The binder covers a patch of strands and loops on AlkB, a gammaproteobacterial dioxygenase that repairs alkylated DNA. This surface mixes hydrophobic and polar side chains with several arginines, and a helical minibinder of 90 residues lies across it. All structures and binding outcomes here are computed, not measured.

Target sequence: MTLTELSLPDAELHYLPSFLERKEADCLLQLLQQRVNWRQDRIRLFGREHLIPRLQAFQSDPGIHYTYSGLRLAGSDWLPTLRPLKQRLESLCSQPFNALLLNLYRDGQDAMGWHADNEPELGPNPLIASISLGAERRFRLRHNTHRETHTLILEHGSLLLMAGPTQHHWQHCLPRSRRCREPRINLTFRLIHV

Starting binder: MDLSKLSEEELKEFARKQRKKAKAEGIPINDHLNQLIDILKEEAGFGIEFIFELARYLGKLDPSGSWTDEEKAEAFVKFAADFQRRKLAQ

A model of the two together, with the target as the first chain:
Amino acid sequence: MTLTELSLPDAELHYLPSFLERKEADCLLQLLQQRVNWRQDRIRLFGREHLIPRLQAFQSDPGIHYTYSGLRLAGSDWLPTLRPLKQRLESLCSQPFNALLLNLYRDGQDAMGWHADNEPELGPNPLIASISLGAERRFRLRHNTHRETHTLILEHGSLLLMAGPTQHHWQHCLPRSRRCREPRINLTFRLIHV
Amino acid sequence: MDLSKLSEEELKEFARKQRKKAKAEGIPINDHLNQLIDILKEEAGFGIEFIFELARYLGKLDPSGSWTDEEKAEAFVKFAADFQRRKLAQ
Repeated sequence: MTLTELSLPDAELHYLPSFLERKEADCLLQLLQQRVNWRQDRIRLFGREHLIPRLQAFQSDPGIHYTYSGLRLAGSDWLPTLRPLKQRLESLCSQPFNALLLNLYRDGQDAMGWHADNEPELGPNPLIASISLGAERRFRLRHNTHRETHTLILEHGSLLLMAGPTQHHWQHCLPRSRRCREPRINLTFRLIHV
Repeated sequence: MDLSKLSEEELKEFARKQRKKAKAEGIPINDHLNQLIDILKEEAGFGIEFIFELARYLGKLDPSGSWTDEEKAEAFVKFAADFQRRKLAQ
């Protein structure tokens, strides 16, 4: 199985549209919807609380925490069914992953705004392994200085690897989609440095 | 007032003027910045994306929360103006 490198300046992106076979992806989507304790978290900004426009969960090795914008995520144990997937990605990437951020977009009204995965606990050049399940949504990348924008359709069962200097030069988002009525789950495997 | 068509620099001037007024009136910084968010939502069409992008931006620049009120206000102004510029370019 061969990852395809996306040729973008100041980035290291690899995409595999069929990382999971369809039956495997379908089963995983249903299992995660049923077994994950999904929460709609809040952030606090200037003393006001705001609901994030998606549901989240965070799984990790013991003692791992992940914080952004005042939102502290304490990890629960890995679901046993996710451990083979974690190990497969560790072998593919030749590095450990000790944390998993799960995002559920219930329908096209749920979204994620422009950001980079560049929190200090990820280190300077993080490798982020992103698996997409369910509804196939537009994923947009924008270069910080050139204002160059690219759109990917992240397919059901696909793997996107974001590595190298990508998080220093690019932001990404998952925009709202008025037509989408089906859920999407995104799994982003990370190495959190303690 | 219709702020939706202001340039990046015009929005900076607006927001800085609002801060000057708020400071003279003794309005606490968080109340002032929330008032600005409300104005930008109503008069410039800033959606919830602005709030989350701003929170991430500020959390990365001042993770310890050590900034003075004026540093926080200026960071807000710069981010809001850049957000407006990005909206107009879409």

Each variant mutates the incumbent, the best binder so far. Mutated positions and numbered helices always belong to the binder.

We begin with N34L in helix 2, where the asparagine hydrogen-bonds to the backbone of target F46 and rests against target R48. The prediction is a large impairment, and the start remains the incumbent. The variant cannot be placed reliably on the target. Leucine's side chain cannot form that hydrogen bond, which may help position the helix.

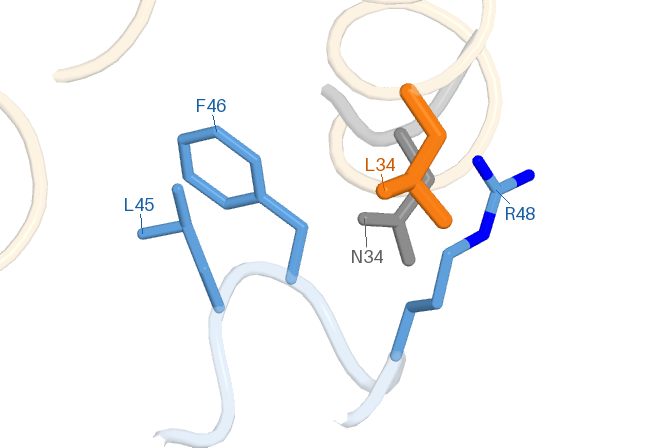
N34L near target L45, F46 and R48, with the old side chain gray, the new one orange and target residues blue. Here and below, any dashes link polar atoms that lie close in one sampled model; only those that persist from model to model count as bonds in the text.

R56Y, in helix 3, replaces an arginine that touches target S69 and H115, hydrogen-bonds to the backbone of target A116 and forms a salt bridge with target E119. Modelled binding rises, and this variant becomes the incumbent. Tyrosine keeps the H115 and A116 contacts and adds a hydrogen bond to target N118. A rigid ring with a polar tip apparently suits this loop, despite the loss of the E119 bridge and of another between binder E49 and target R176.

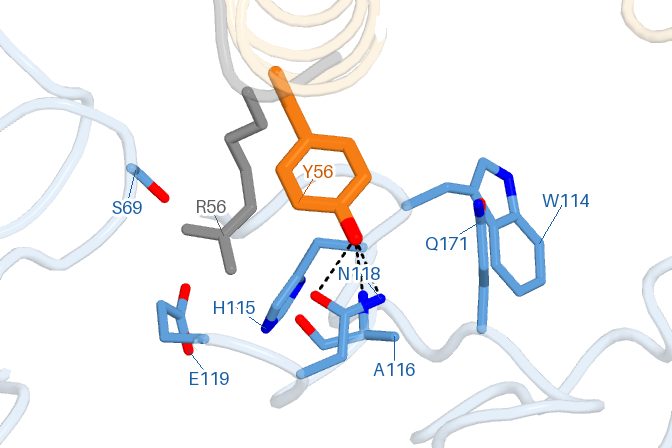
R56Y beside target S69, H115, A116, N118 and E119.

L33K changes a helix 2 leucine that lies against target F46. It is expected to make the binder far less potent, so the incumbent stays. No dependable bound arrangement emerges, probably because burying a charge beside the phenyl ring is costly.

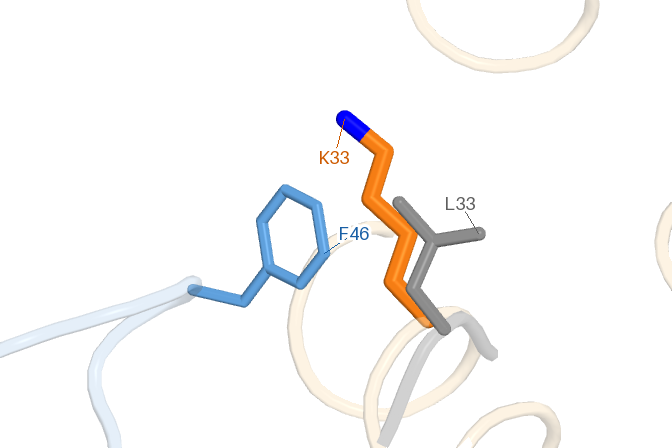
L33K beside target F46.

N30M and N34A come together in helix 2. N30 touches target F46, while N34 bonds to that residue's backbone and meets target R48. With both mutations, the predicted grip is far looser, and neither is kept. M30 still reaches F46 and A34 still reaches R48, but the backbone bond disappears and binder K72 leaves F46. As with N34L, the missing bond is a suspect, though the methionine may contribute.

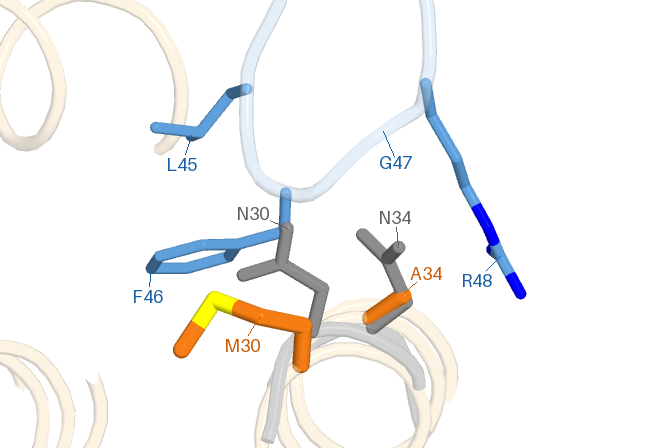
N30M and N34A near target L45, F46, G47 and R48.

Y56E replaces the tyrosine that engages target H115, A116 and N118. This is likely a setback, and tyrosine stays. Glutamate retains H115 and hydrogen-bonds to target S69, while binder K60 picks up the A116 backbone. However, position 56 loses its own bonds to A116 and N118 and brings negative charge near target E119, which plausibly outweighs those gains.

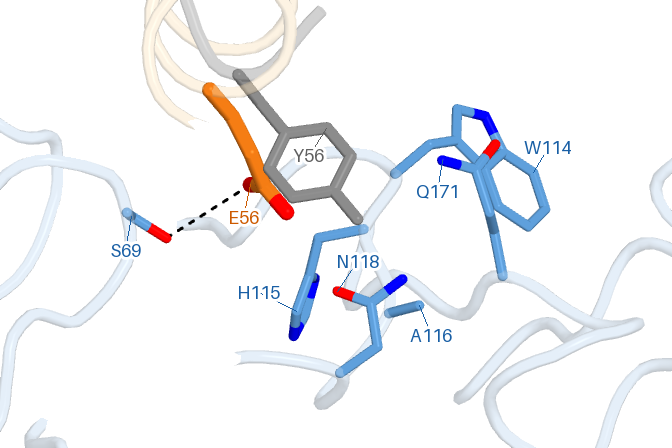
Y56E beside target S69, H115, A116 and N118.

F76Y adds a hydroxyl to a helix 4 ring that sits against target F46. A large impairment is probable, and the mutation is dropped. Tyrosine only grazes F46, and binder K72 loses it too, although binder E49 regains target R176. The hydroxyl may be hard to accommodate in this hydrophobic cluster.

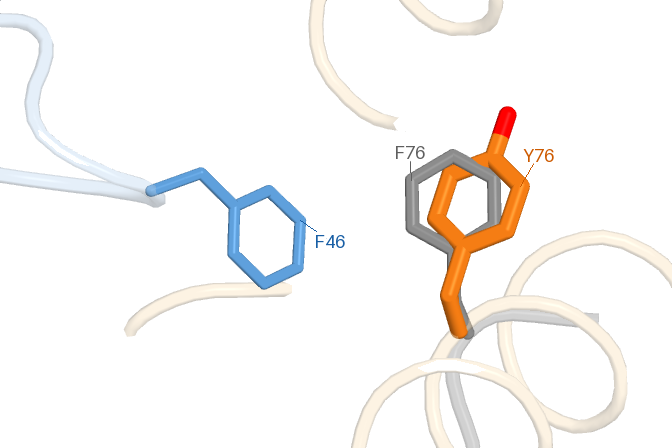
F76Y beside target F46.

A55L enlarges a helix 3 alanine that just brushes target I43 and L45. Computed binding drops, so the incumbent stands. Leucine does make contact with I43, and the contacts alone do not explain the decline; its branched shape may fit awkwardly.

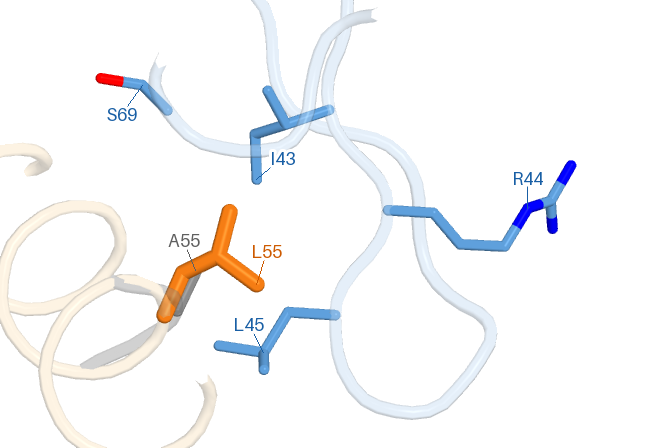
A55L near target I43, R44, L45 and S69.

D38E is paired with R85L. In helix 2, D38 forms a salt bridge with target R48; in helix 4, R85 lies near the like charge of target R147. The pair is predicted to leave the binder far less potent and is discarded. Neither new side chain holds a lasting target contact, and binder K72 slips off target F46. We cannot assign the damage to either mutation or to any one lost contact.

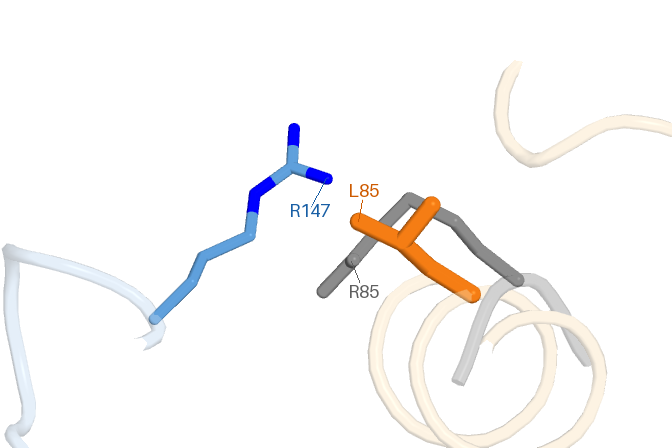
R85L near target R147.

A55H comes with Q90E. A55 skims target I43 and L45, and Q90, at the binder's tail, hardly reaches target R140. The modelled grip tightens, and both mutations enter the incumbent. Histidine nestles against target I43, L45 and G70, while E90 finds no stable partner. A flat ring may fit where leucine does not, but extra negative charge near an arginine-rich surface could also help.

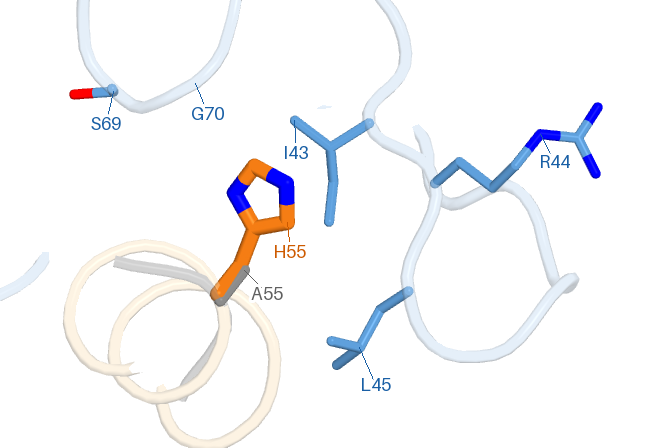
A55H near target I43, L45, S69 and G70.

H32L and I51V change a helix 2 histidine with no regular target contact and a helix 3 isoleucine touching target H50. The pair is likely a wash and is not retained. L32 stays unengaged and valine still meets H50, consistent with little change.

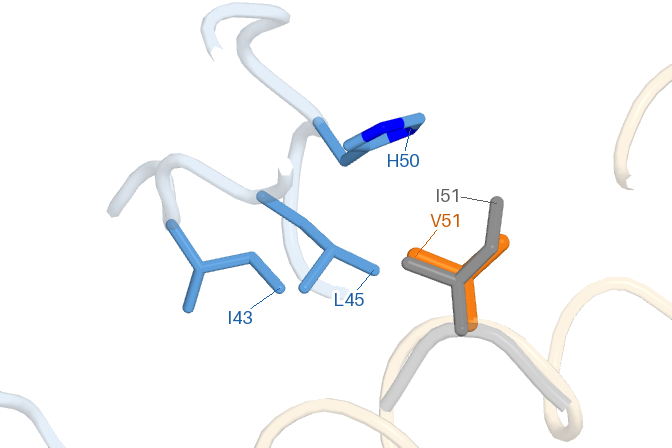
I51V near target I43, L45 and H50.

W67F alters a binder loop residue with no persistent target contact, and its companion R86E alters a helix 4 arginine pressed against the like-charged target R142. The prediction is an improvement, and both are carried forward. F67 remains unengaged, while E86 and binder D82 now form salt bridges with target R147, and binder R85 stops leaning on it. Trading repulsion for attraction is a plausible reason, although R86E is not tested alone.

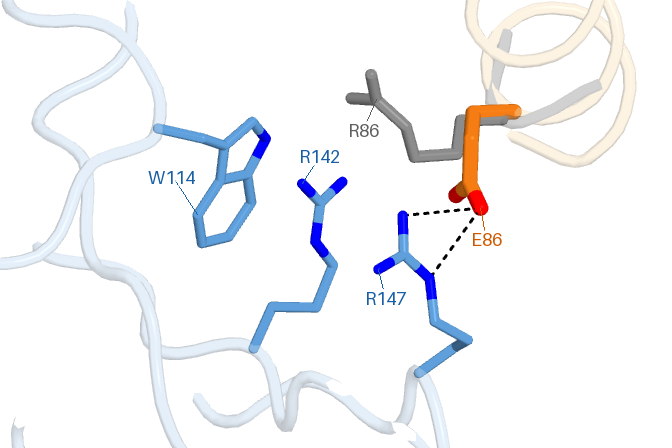
R86E near target W114, R142 and R147.

L54I and F76V reshape the hydrophobic face. L54 in helix 3 contacts target L45 and F46, and F76 also meets F46. Modelled binding falls, and the incumbent is unchanged. V76 still touches F46, but I54 keeps only L45. Binder K72 also loses F46, binder Y56 its bond to target N118, and binder D82 its bridge to target R147. Altered packing may shift the whole binder, with either mutation or both responsible.

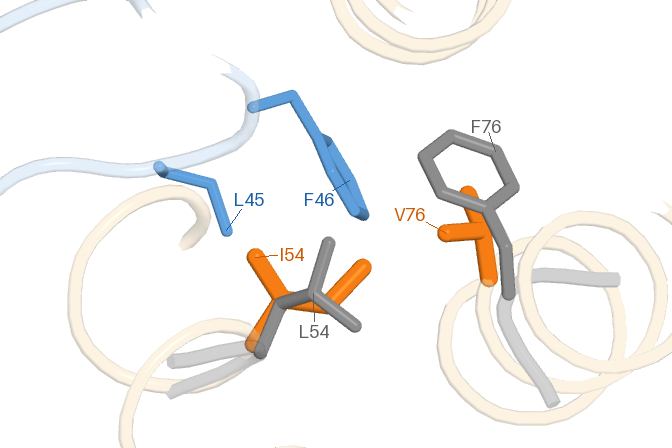
L54I and F76V beside target L45 and F46.

I51V now appears alone, trimming the isoleucine against target H50. Expected potency is about equal to the incumbent's, so isoleucine stays. Valine preserves the contact, suggesting that the extra methyl group adds little.

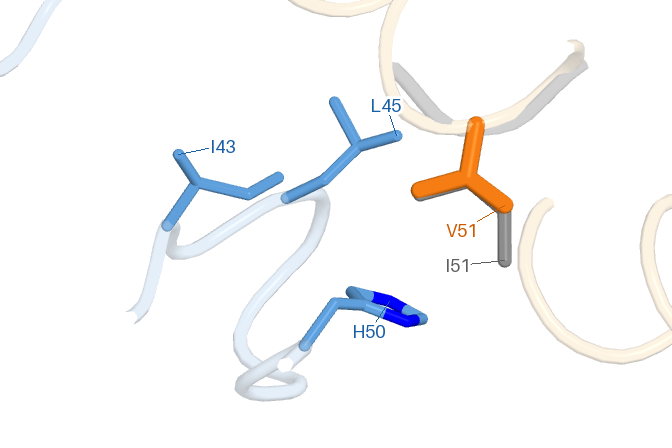
I51V beside target I43, L45 and H50.

K12E reverses a charge in helix 1, where the lysine has no sustained target contact. The predicted grip is about as tight as before, and the mutation is left out. Glutamate finds no partner either, probably because the position is too far from the interface.

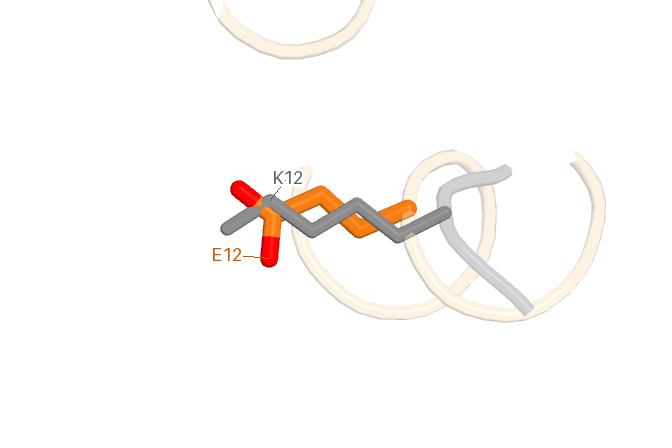
K12E, with no target residue close enough to draw.

D38Y and E86W replace the acids that pair with target R48 and R147, respectively. This is likely a wash, and the incumbent holds. Y38 makes no lasting contact, whereas W86 spreads over target R142, R147 and T149. Binder I51 gains target L45, and binder E49 loses the bridge to target R176 that it has recovered in the incumbent. New packing may offset the lost charge pairs.

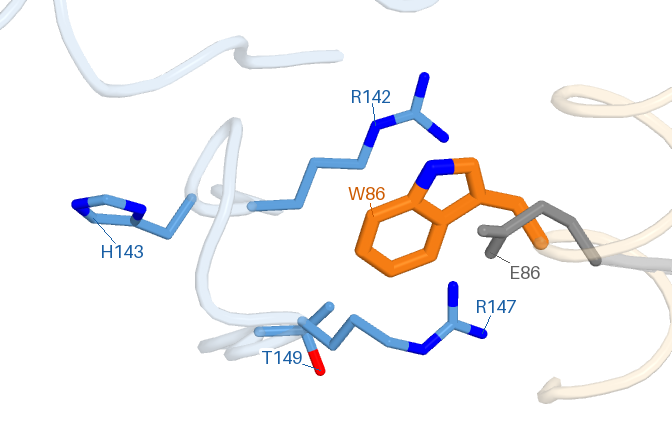
E86W near target R142, H143, R147 and T149.

D38N neutralizes the aspartate paired with target R48. Little change is predicted, and aspartate is kept. Asparagine scarcely reaches R48, so this salt bridge appears dispensable. Its loss alone is therefore an unlikely explanation for the steep fall with D38E and R85L.

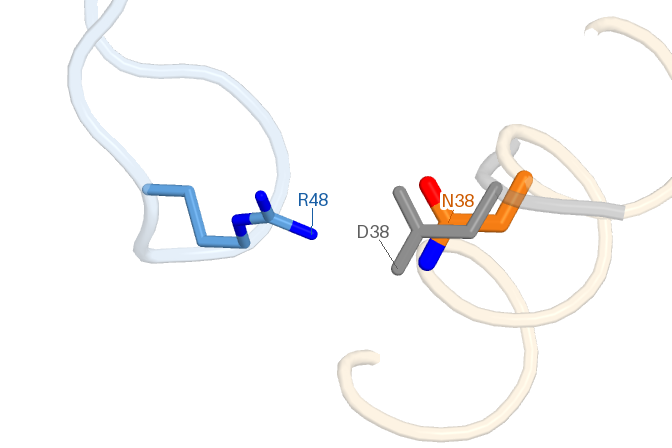
D38N beside target R48.

The best design overall carries A55H, R56Y, W67F, R86E and Q90E. It is predicted to bind far better than the start, and its interface is modelled with confidence.

Final binder: MDLSKLSEEELKEFARKQRKKAKAEGIPINDHLNQLIDILKEEAGFGIEFIFELHYYLGKLDPSGSFTDEEKAEAFVKFAADFQREKLAE

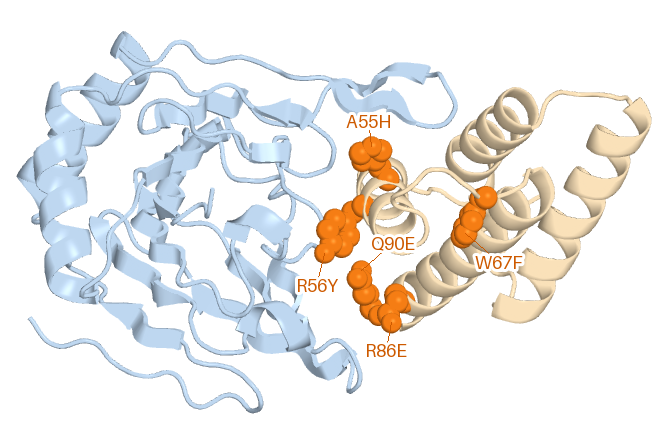
The final complex, with the target pale blue, the binder pale orange and side chains that differ from the start as orange spheres.

The predictions favor a binder that encloses target F46 in hydrophobic side chains, here L33, I37, L54, L58 and F76, with N34 hydrogen-bonding to its backbone. Along helix 3, they favor tyrosine at 56, reaching target H115, A116 and N118, and accept isoleucine or valine at 51. Binder F52 lies across target I43 and H50 to P53, and binder E53 bonds to the backbone of target W114, though neither is varied. Histidine at 55 and an acid at 86 facing target R147 also look favorable, each on evidence shared with a second mutation. The charge at 38 appears optional.

The predictions disfavor lysine at 33, a hydroxyl on the ring at 76, nonpolar replacements for N34, leucine at 55 and an acid at 56 near target E119. Around target F46, even conservative substitutions deserve caution.